# Side-chain substitutions in a minibinder against ribosomal protein bL21

The target was the large ribosomal subunit protein bL21.

Target sequence: MYAVFQSGGKQHRVSEGQVVRLEKLEKATGETVEFDSVLMVVNGEDVKIGAPVVTGAKVVAEVVAQGRGDKIKIVKFRRRKHSRKQQGHRQWFTEVKITGIQA

Starting binder sequence: SKAKIYIKKIIEVQRRLDMTEEELEELLERMAEDGEDADEEEYERVRELEEEIDNLQFIREILIEMAIEYIRANQ

Structure prediction before any mutation:
Amino acid sequence: MYAVFQSGGKQHRVSEGQVVRLEKLEKATGETVEFDSVLMVVNGEDVKIGAPVVTGAKVVAEVVAQGRGDKIKIVKFRRRKHSRKQQGHRQWFTEVKITGIQA
Amino acid sequence: SKAKIYIKKIIEVQRRLDMTEEELEELLERMAEDGEDADEEEYERVRELEEEIDNLQFIREILIEMAIEYIRANQ
């Protein structure tokens, strides 16, 4: 059984027990969070698709870490002389462990 | 068969995607005619439509994967 939910403008396909990295949430490590923006639930042969969300569905998770991502270097041009450098942008993230999917 | 069920769901999601993309295109055309007079609600609606398009595309790809897996498992 897995679900697709939206958090921070991104879709996440998850199963119970999975650890996923999300856009930052203002939650403490160990805190439980619920996501009701569930777009899809797949349980064996049973497929529920939201219009736009699956009514009554929730993804339940526990915050396991807060952190900051690595710098991203995004520009490569030519090998000769490369005159452009960009500083990486680090984004805060929240890691959560999926503890349950309610459908 | 179960493949037909997945295909029907893909078609439905594609229809929703086409309708949403058409709504977004029409909205962007109206906003271009208004220029700097476009209001906050129009910009917010654009973001909502773009998000719905992303969500539907993500769902469609999963349904396609499921249909392919079913066909391979039954060959």
């Amino acid at each position: 059984m897995y679900a697709v939910f939206q958090s921070g403008g991104k879709q996440h396909r998850v199963s119970e027990g999975q650890v996923v990295r999300l856009e930052k949430l203002e939650k403490a490590t160990g805190e439980t969070v619920e996501f009701d923006s569930v777009l899809m639930v797949v349980n064996g042969e049973d497929v529920k698709i939201g219009a736009p969300v699956v009514t009554g569905a929730k993804v339940v998770a526990e915050v396991v870490a807060q952190g900051r991502g690595d710098k991203i270097k995004i520009v490569k041009f030519r090998r000769r002389k490369h005159s452009r450098k960009q500083q990486g942008h680090r984004q805060w993230f929240t890691e959560v462990k999926i503890t349950g999917i309610q459908a | 068969s179960k493949a037909k069920i997945y295909i029907k769901k893909i078609i439905e999601v594609q229809r929703r995607l086409d309708m949403t993309e058409e709504e977004l295109e029409e909205l962007l055309e109206r906003m271009a005619e208004d220029g700097e007079d476009a209001d906050e609600e129009e910009y917010e609606r654009v973001r909502e439509l773009e998000e719905e398009i992303d969500n539907l595309q993500f769902i469609r790809e999963i349904l396609i994967e499921m249909a392919i897996e079913y066909i391979r498992a039954n060959q």

All structures and outcomes below were computed from predicted models of the binding interface, and none was measured.

## 1. Candidate I59V/I62V/M66D

I59V/I62V/M66D strengthened the modelled interaction and became the parent sequence. On the binder's second helix, Met66 had rested against target Val42, whereas Asp66 hydrogen-bonded to target Tyr2 and paired with the positive charge of target Arg13, which binder Glu65 released. Binder Val62 added target Val4 to its neighbours, while Val59 kept target Met40 but lost Leu39 and Ile49. The polar pairing may have helped, though no substitution was tested alone.

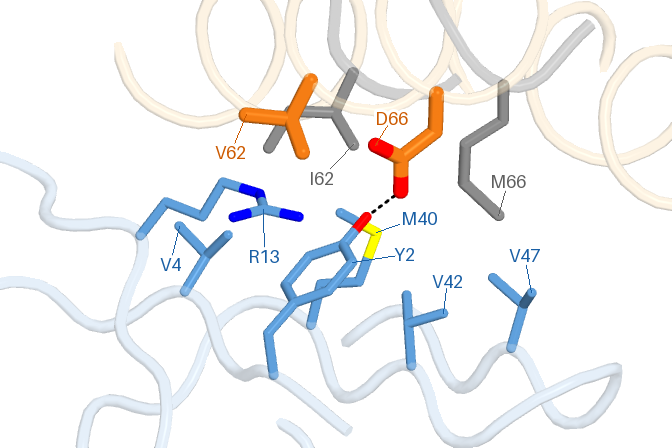
I62V and M66D near target Tyr2, Val4, Arg13 and Met40, with old side chains gray, new ones orange and target residues blue. In every panel, a dashed line is a polar contact in that particular model; the description keeps to bonds found in a majority of the models.

## 2. Candidate I5V/L28E/E41A

With I5V/L28E/E41A, the calculation was essentially unchanged, and the parent sequence stayed. Shortening binder Ile5, on the first helix, preserved contact with target Val47 but not Glu45. Binder positions 28 and 41 made no lasting target contact in either form.

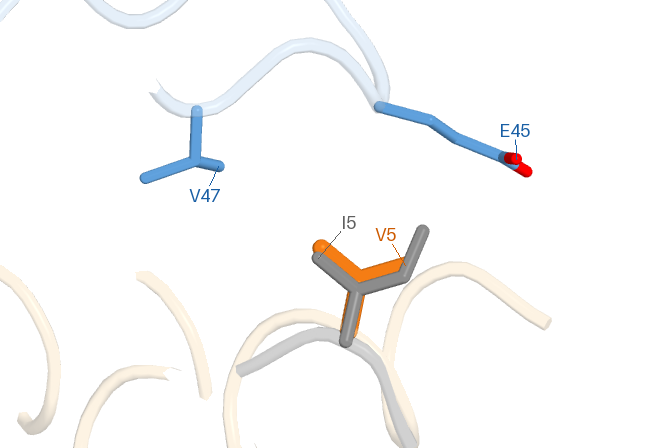
I5V beside target Glu45 and Val47.

## 3. Candidate K2M/I5V/L17I

The model found K2M/I5V/L17I about as likely to bind as the parent sequence, which was retained. Binder Met2 lay against target Glu45, as lysine had, and also reached Gly44, suggesting that a charge was dispensable here. Binder Val5 again touched only target Val47, and position 17 stayed off the interface.

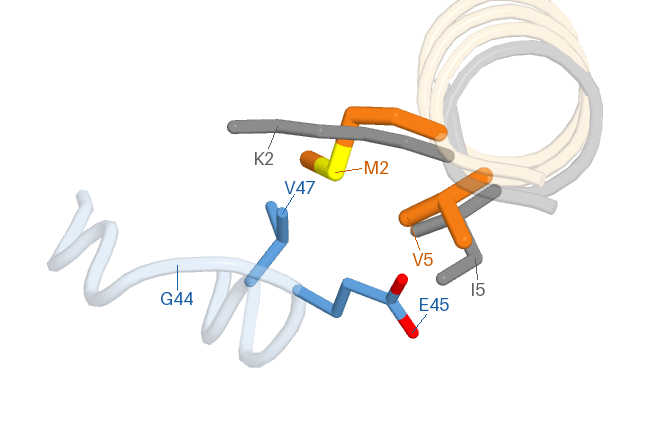
K2M and I5V with target Gly44, Glu45 and Val47.

## 4. Candidate K2R/D54N/N55H

K2R/D54N/N55H was disfavored by the calculation and was not kept. The binder docked differently, with none of the new residues in steady contact. Its Asn55 had hydrogen-bonded to target Gln6 and Gln11 and leaned on Leu39. A bulkier histidine ring may not have fitted this network of amides, although the changed pose obscured the cause.

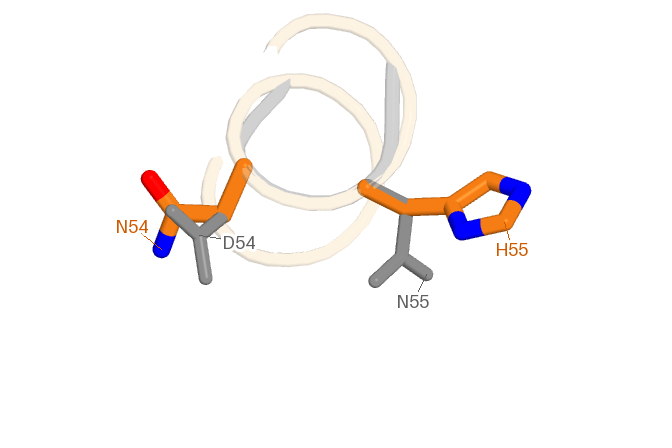
N55H and D54N, with the old binder laid onto the new pose and no target residue near enough to draw.

## 5. Candidate K2L/I5E/F58T

The modelled interaction became much weaker with K2L/I5E/F58T, which was discarded. Binder Phe58 had covered target Val4, Gln11 and His12, while the smaller threonine reached only Gln11, and its new hydrogen bond there apparently did not compensate. Binder Glu5 lost target Val47 and the like-charged Glu45, whereas Leu2 stayed against Glu45.

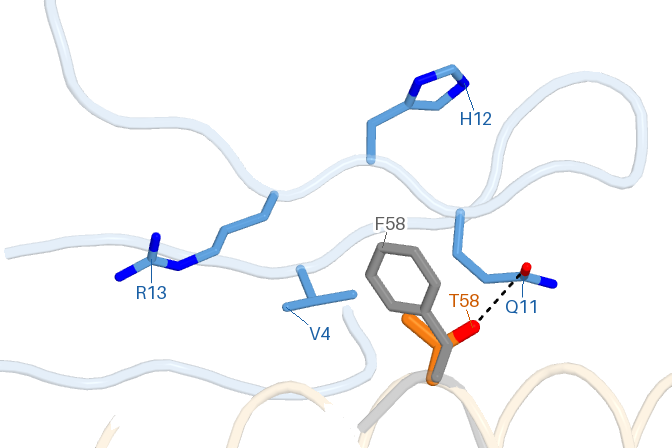
F58T with target Val4, Gln11, His12 and Arg13.

## 6. Candidate K9Y/E52I/V59A

By the model, K9Y/E52I/V59A was far less likely to bind, so the parent sequence stood. Binder Tyr9 still met target Val47 and Ile49 but lacked lysine's hydrogen bond to the Val47 backbone. Binder Ile52 gained target Pro52, and Ala59 still touched target Met40. Contacts from binder Arg16 to target Ala51 and binder Phe58 to target His12 lapsed, but these modest changes did not clearly explain so large a decline.

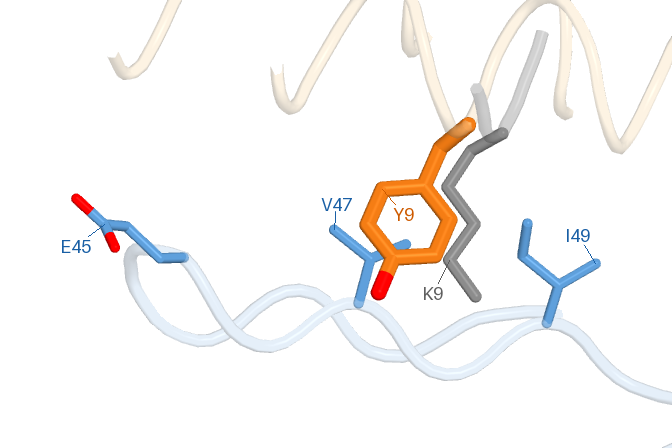
K9Y beside target Glu45, Val47 and Ile49.

## 7. Candidate I5V/R16Y/L63M

I5V/R16Y/L63M weakened the modelled interaction and was set aside. Binder Arg16 had hydrogen-bonded to the backbone of target Gly50 and rested on Ala51, and the more rigid tyrosine engaged neither loop residue. Binder Met63 kept target Met40 and added Val47, while Val5 only grazed the surface. Losing the loop contact was a plausible cost.

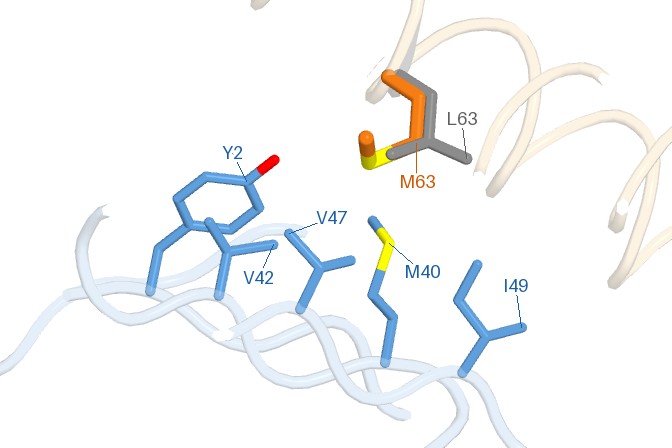
L63M among target Tyr2, Met40, Val42, Val47 and Ile49.

## 8. Candidate I5T/Y6F/D66L

The calculation disfavored I5T/Y6F/D66L, leaving the parent sequence in place. Binder Leu66 traded aspartate's polar bonds to target Tyr2 and Arg13 for nonpolar contact with Val42, and binder Glu65 resumed the salt bridge to target Arg13. Binder Phe6 reached target Val47, but Thr5 lost its contacts. The binder also withdrew from target Val4 and His12, so the cost could not be assigned to one position.

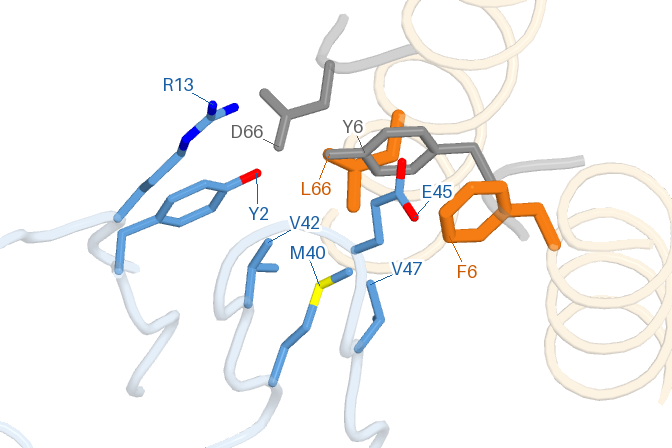
D66L and Y6F with target Tyr2, Arg13, Val42 and Val47.

## 9. Candidate R16L/L63F/D66S

R16L/L63F/D66S was strongly disfavored by the calculation and was dropped. No reliable docking arrangement emerged. Leucine could not supply binder Arg16's hydrogen bond to target Gly50, serine lacked binder Asp66's charge, and phenylalanine may have crowded target Met40.

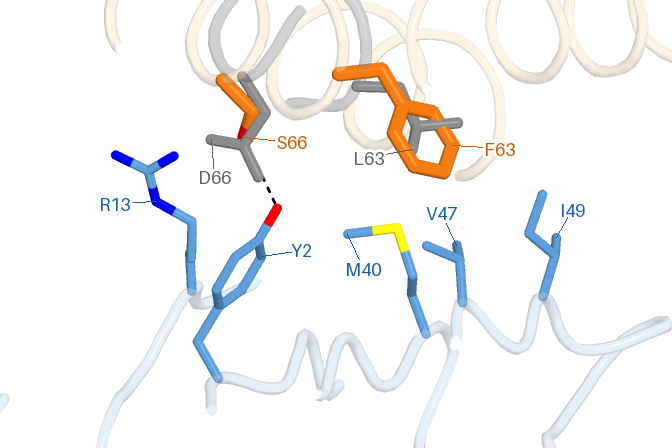
L63F and D66S near target Tyr2, Arg13, Met40, Val47 and Ile49.

## 10. Candidate E52S/V62P/L63E

E52S/V62P/L63E made binding much less likely in the model and was not retained. The binder could not be placed with confidence. Its Val62 and Leu63 had both lain against target Met40, while Glu52 had no steady partner. Proline probably disturbed the helix, and glutamate would have brought a charge to a nonpolar patch.

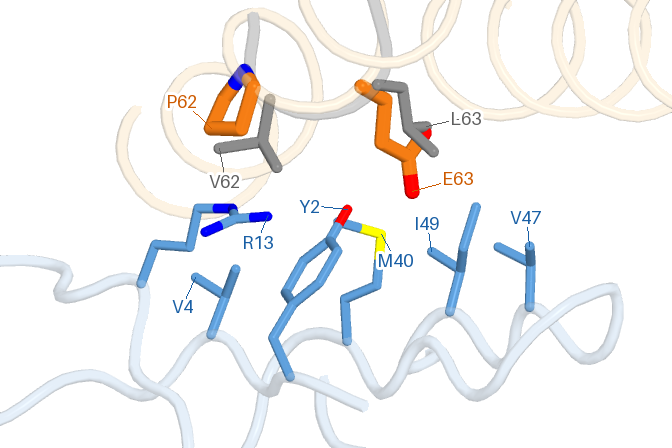
V62P and L63E laid onto the earlier pose, near target Tyr2, Val4, Arg13 and Met40.

## 11. Candidate R16I/E51A/F58L

For R16I/E51A/F58L, the modelled interaction was far weaker, and the parent sequence remained. The docking was again uncertain. The substitutions removed the binder side chains that had hydrogen-bonded to target Gly50 and Gln6, along with the aromatic ring over target Val4 and Gln11. Any of these losses could have contributed.

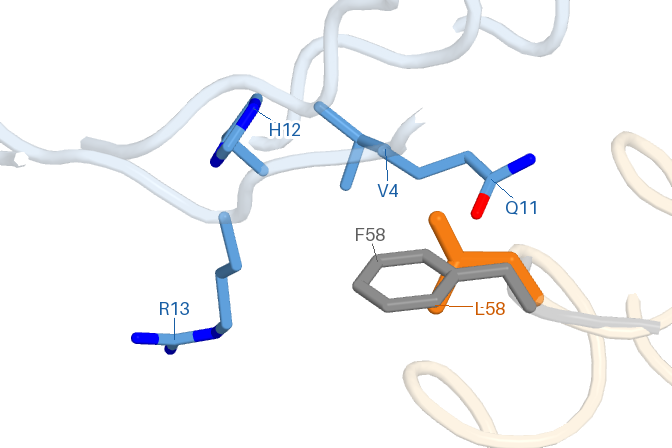
F58L laid onto the earlier pose, with target Val4, Gln11, His12 and Arg13.

## 12. Candidate I5M/N55D/F58L

I5M/N55D/F58L was also passed over, being much less likely to bind by the model. The binder adopted another pose in which none of the new residues held the target. Aspartate resembles binder Asn55 in size but lacks its hydrogen-bond donor, and leucine lacks Phe58's broad face. Together they may have loosened the hold around target Gln11.

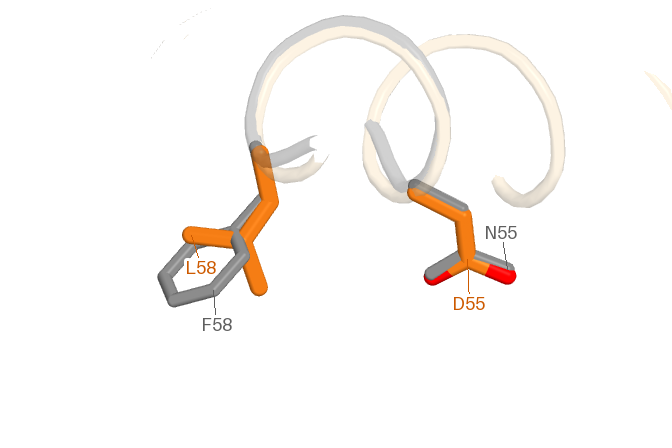
F58L and N55D, with the old binder laid onto the new pose and no target residue within drawing range.

## 13. Candidate I5V/R16M/E52W

I5V/R16M/E52W left the modelled interaction about the same and did not replace the parent sequence. Binder Met16 gave up the hydrogen bond to target Gly50 but lay along Ile49 and Ala51. Binder Trp52 reached target Pro52, and Val5 kept only target Glu45. The Gly50 bond thus appeared replaceable, perhaps because a long, flexible side chain and the added tryptophan maintained contact with the loop.

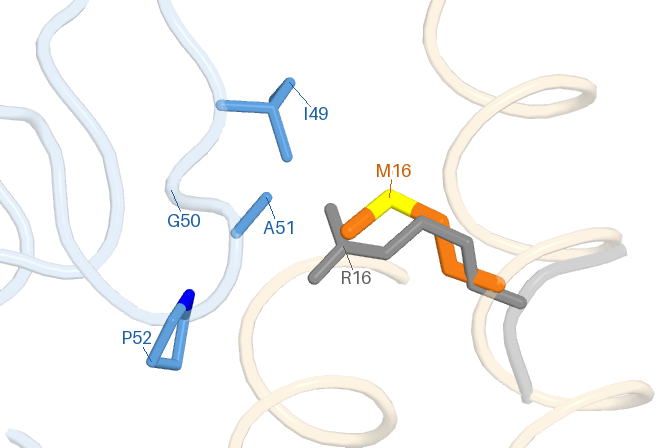
R16M beside target Ile49, Gly50, Ala51 and Pro52.

## 14. Candidate K9M/D54S/D66V

The calculation favored K9M/D54S/D66V, which became the new parent sequence. Binder Ser54 hydrogen-bonded to target Gln11, which aspartate had only brushed. Binder Val66 exchanged the polar bonds to target Tyr2 and Arg13 for contact with Val42. Binder Met9 stayed on target Val47 but lost its backbone hydrogen bond and the Ile49 contact.

Nearby on the first helix, binder Lys2 formed a salt bridge with target Asp46, and binder Tyr6 settled on target Val47 while hydrogen-bonding to the Glu45 backbone. The gain may have come partly from this resettling.

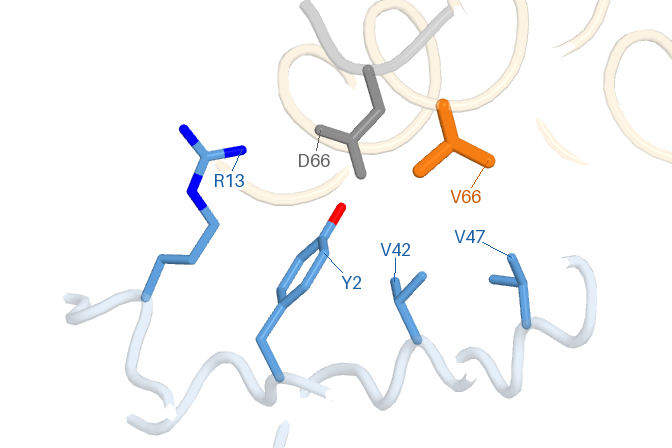
D66V with target Tyr2, Arg13, Val42 and Val47.

## 15. Candidate I5V/M9K/E29A

The modelled interaction weakened with I5V/M9K/E29A, which was not carried forward. Binder Lys9 regained target Ile49, but binder Lys2 lost target Asp46, and binder Tyr6 moved its hydrogen bond from the backbone of target Glu45 to that of Gly44. Binder positions 5 and 29 made little or no contact, which pointed to the return of lysine as the likeliest cause.

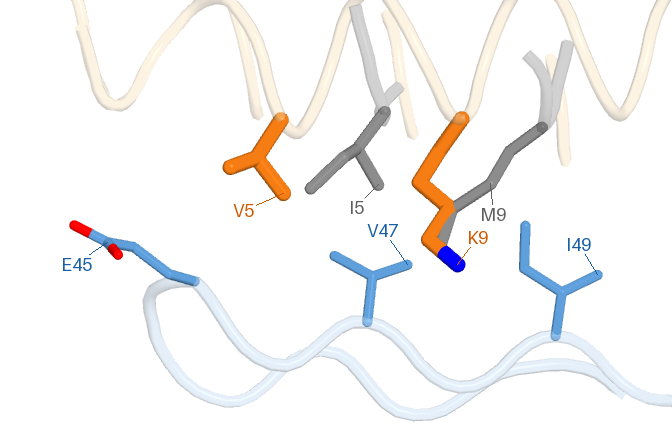
M9K and I5V near target Glu45, Val47 and Ile49.

## 16. Candidate M9K/E51D/E65N

M9K/E51D/E65N was heavily disfavored by the calculation and was abandoned. With binder Lys9, the bonds to target Asp46 and Glu45 were again lost. Binder Asp51, a methylene shorter than glutamate, no longer reached target Gln6, and the neutral Asn65 could not keep the salt bridge to target Arg13. These further losses probably deepened the decline.

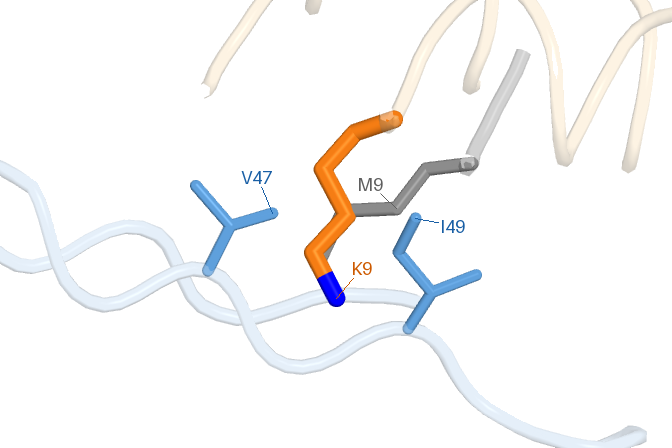
M9K beside target Val47 and Ile49.

## 17. Candidate I7T/M9K/V66E

By the model, I7T/M9K/V66E was less likely to bind, and the parent sequence was kept. Binder Glu66 left target Val42 and bonded to Tyr2 and Arg13, much as aspartate once had, while position 7 stayed off the interface. The first helix's bonds to target Asp46 and Glu45 vanished once more. That recurring loss implicated M9K, although it was never tested alone.

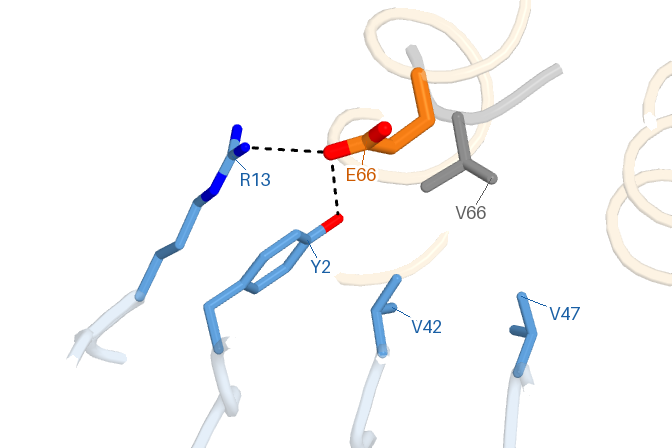
V66E with target Tyr2, Arg13, Val42 and Val47.

## 18. Candidate Y6N/F58L/E65S

Y6N/F58L/E65S greatly weakened the modelled interaction and was rejected. The prediction settled on no dependable pose. The binder had lost the ring against target Val47, the ring across target Val4, Gln11 and Arg13, and the charge paired with Arg13. The smaller replacements presumably could not span the same surface.

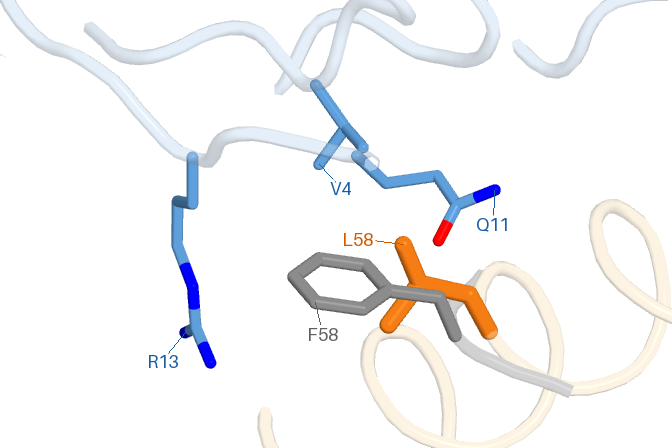
F58L with target Val4, Gln11 and Arg13.

## 19. Candidate V59M/V62M/N74E

The model rated V59M/V62M/N74E far less likely to bind, so the parent sequence was unchanged. The binder methionines kept the valines' contacts around target Met40, and Met62 added target Arg13, while Glu74 lost a glancing contact with target Glu45. However, binder Lys2, Tyr6 and Arg16 lost their respective links to target Asp46, the Glu45 backbone and Ala51. The longer side chains may have displaced the first helix.

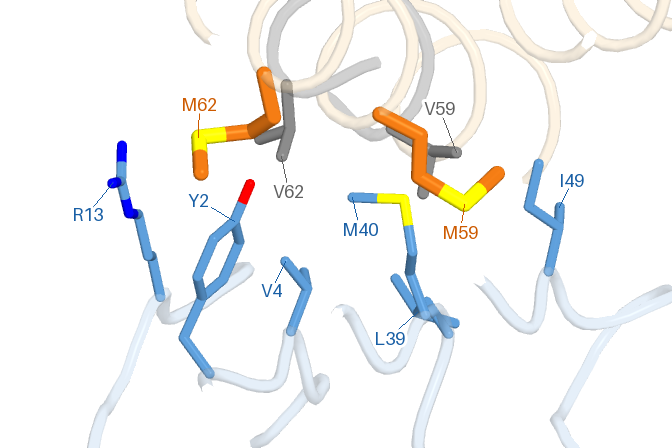
V62M and V59M among target Tyr2, Val4, Arg13, Leu39, Met40 and Ile49.

## The resulting design

The best design overall was candidate 14, which differed from the start by K9M/D54S/I59V/I62V/M66V. It was more likely to bind than the starting sequence, by the model, and its interface was predicted with confidence.

Final binder sequence: SKAKIYIKMIIEVQRRLDMTEEELEELLERMAEDGEDADEEEYERVRELEEEISNLQFVREVLIEVAIEYIRANQ

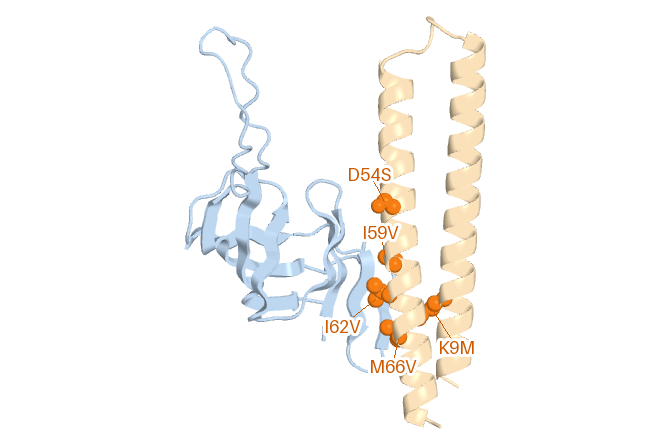
The whole final complex, with the target pale blue, the binder pale orange and side chains that differ from the start as orange spheres.

## What the predictions favored against bL21

Because substitutions came in groups, these preferences were inferences. The predictions favored a nonpolar core on the binder's second helix: phenylalanine at 58 over target Val4 and Gln11, and compact, branched Val59, Val62 and Leu63 around target Met40. Every candidate replacing Phe58 fared much worse. Alanine or methionine at 59, proline or methionine at 62, and methionine, phenylalanine or glutamate at 63 appeared only in disfavored candidates.

Around this core, the calculation favored binder Glu51 for target Gln6, binder Ser54 and Asn55 for target Gln11, and an acidic binder residue for target Arg13. Shortening Glu51 or replacing Asn55 accompanied weaker modelled interactions. Binder position 66 could hold aspartate facing target Tyr2 and Arg13, or, as in the best design, valine against target Val42 with binder Glu65 supplying the charge.

On the first helix, the predictions favored Met9 and Tyr6 against target Val47, with Tyr6 bonded to the target's Glu45 backbone and Lys2 paired with target Asp46. Binder position 16 suited a long, flexible arginine or methionine beside target Ala51, rather than tyrosine, leucine or isoleucine. Changes away from the interface brought no evident predicted benefit, and neither did extra bulk that added a local contact while others slipped away.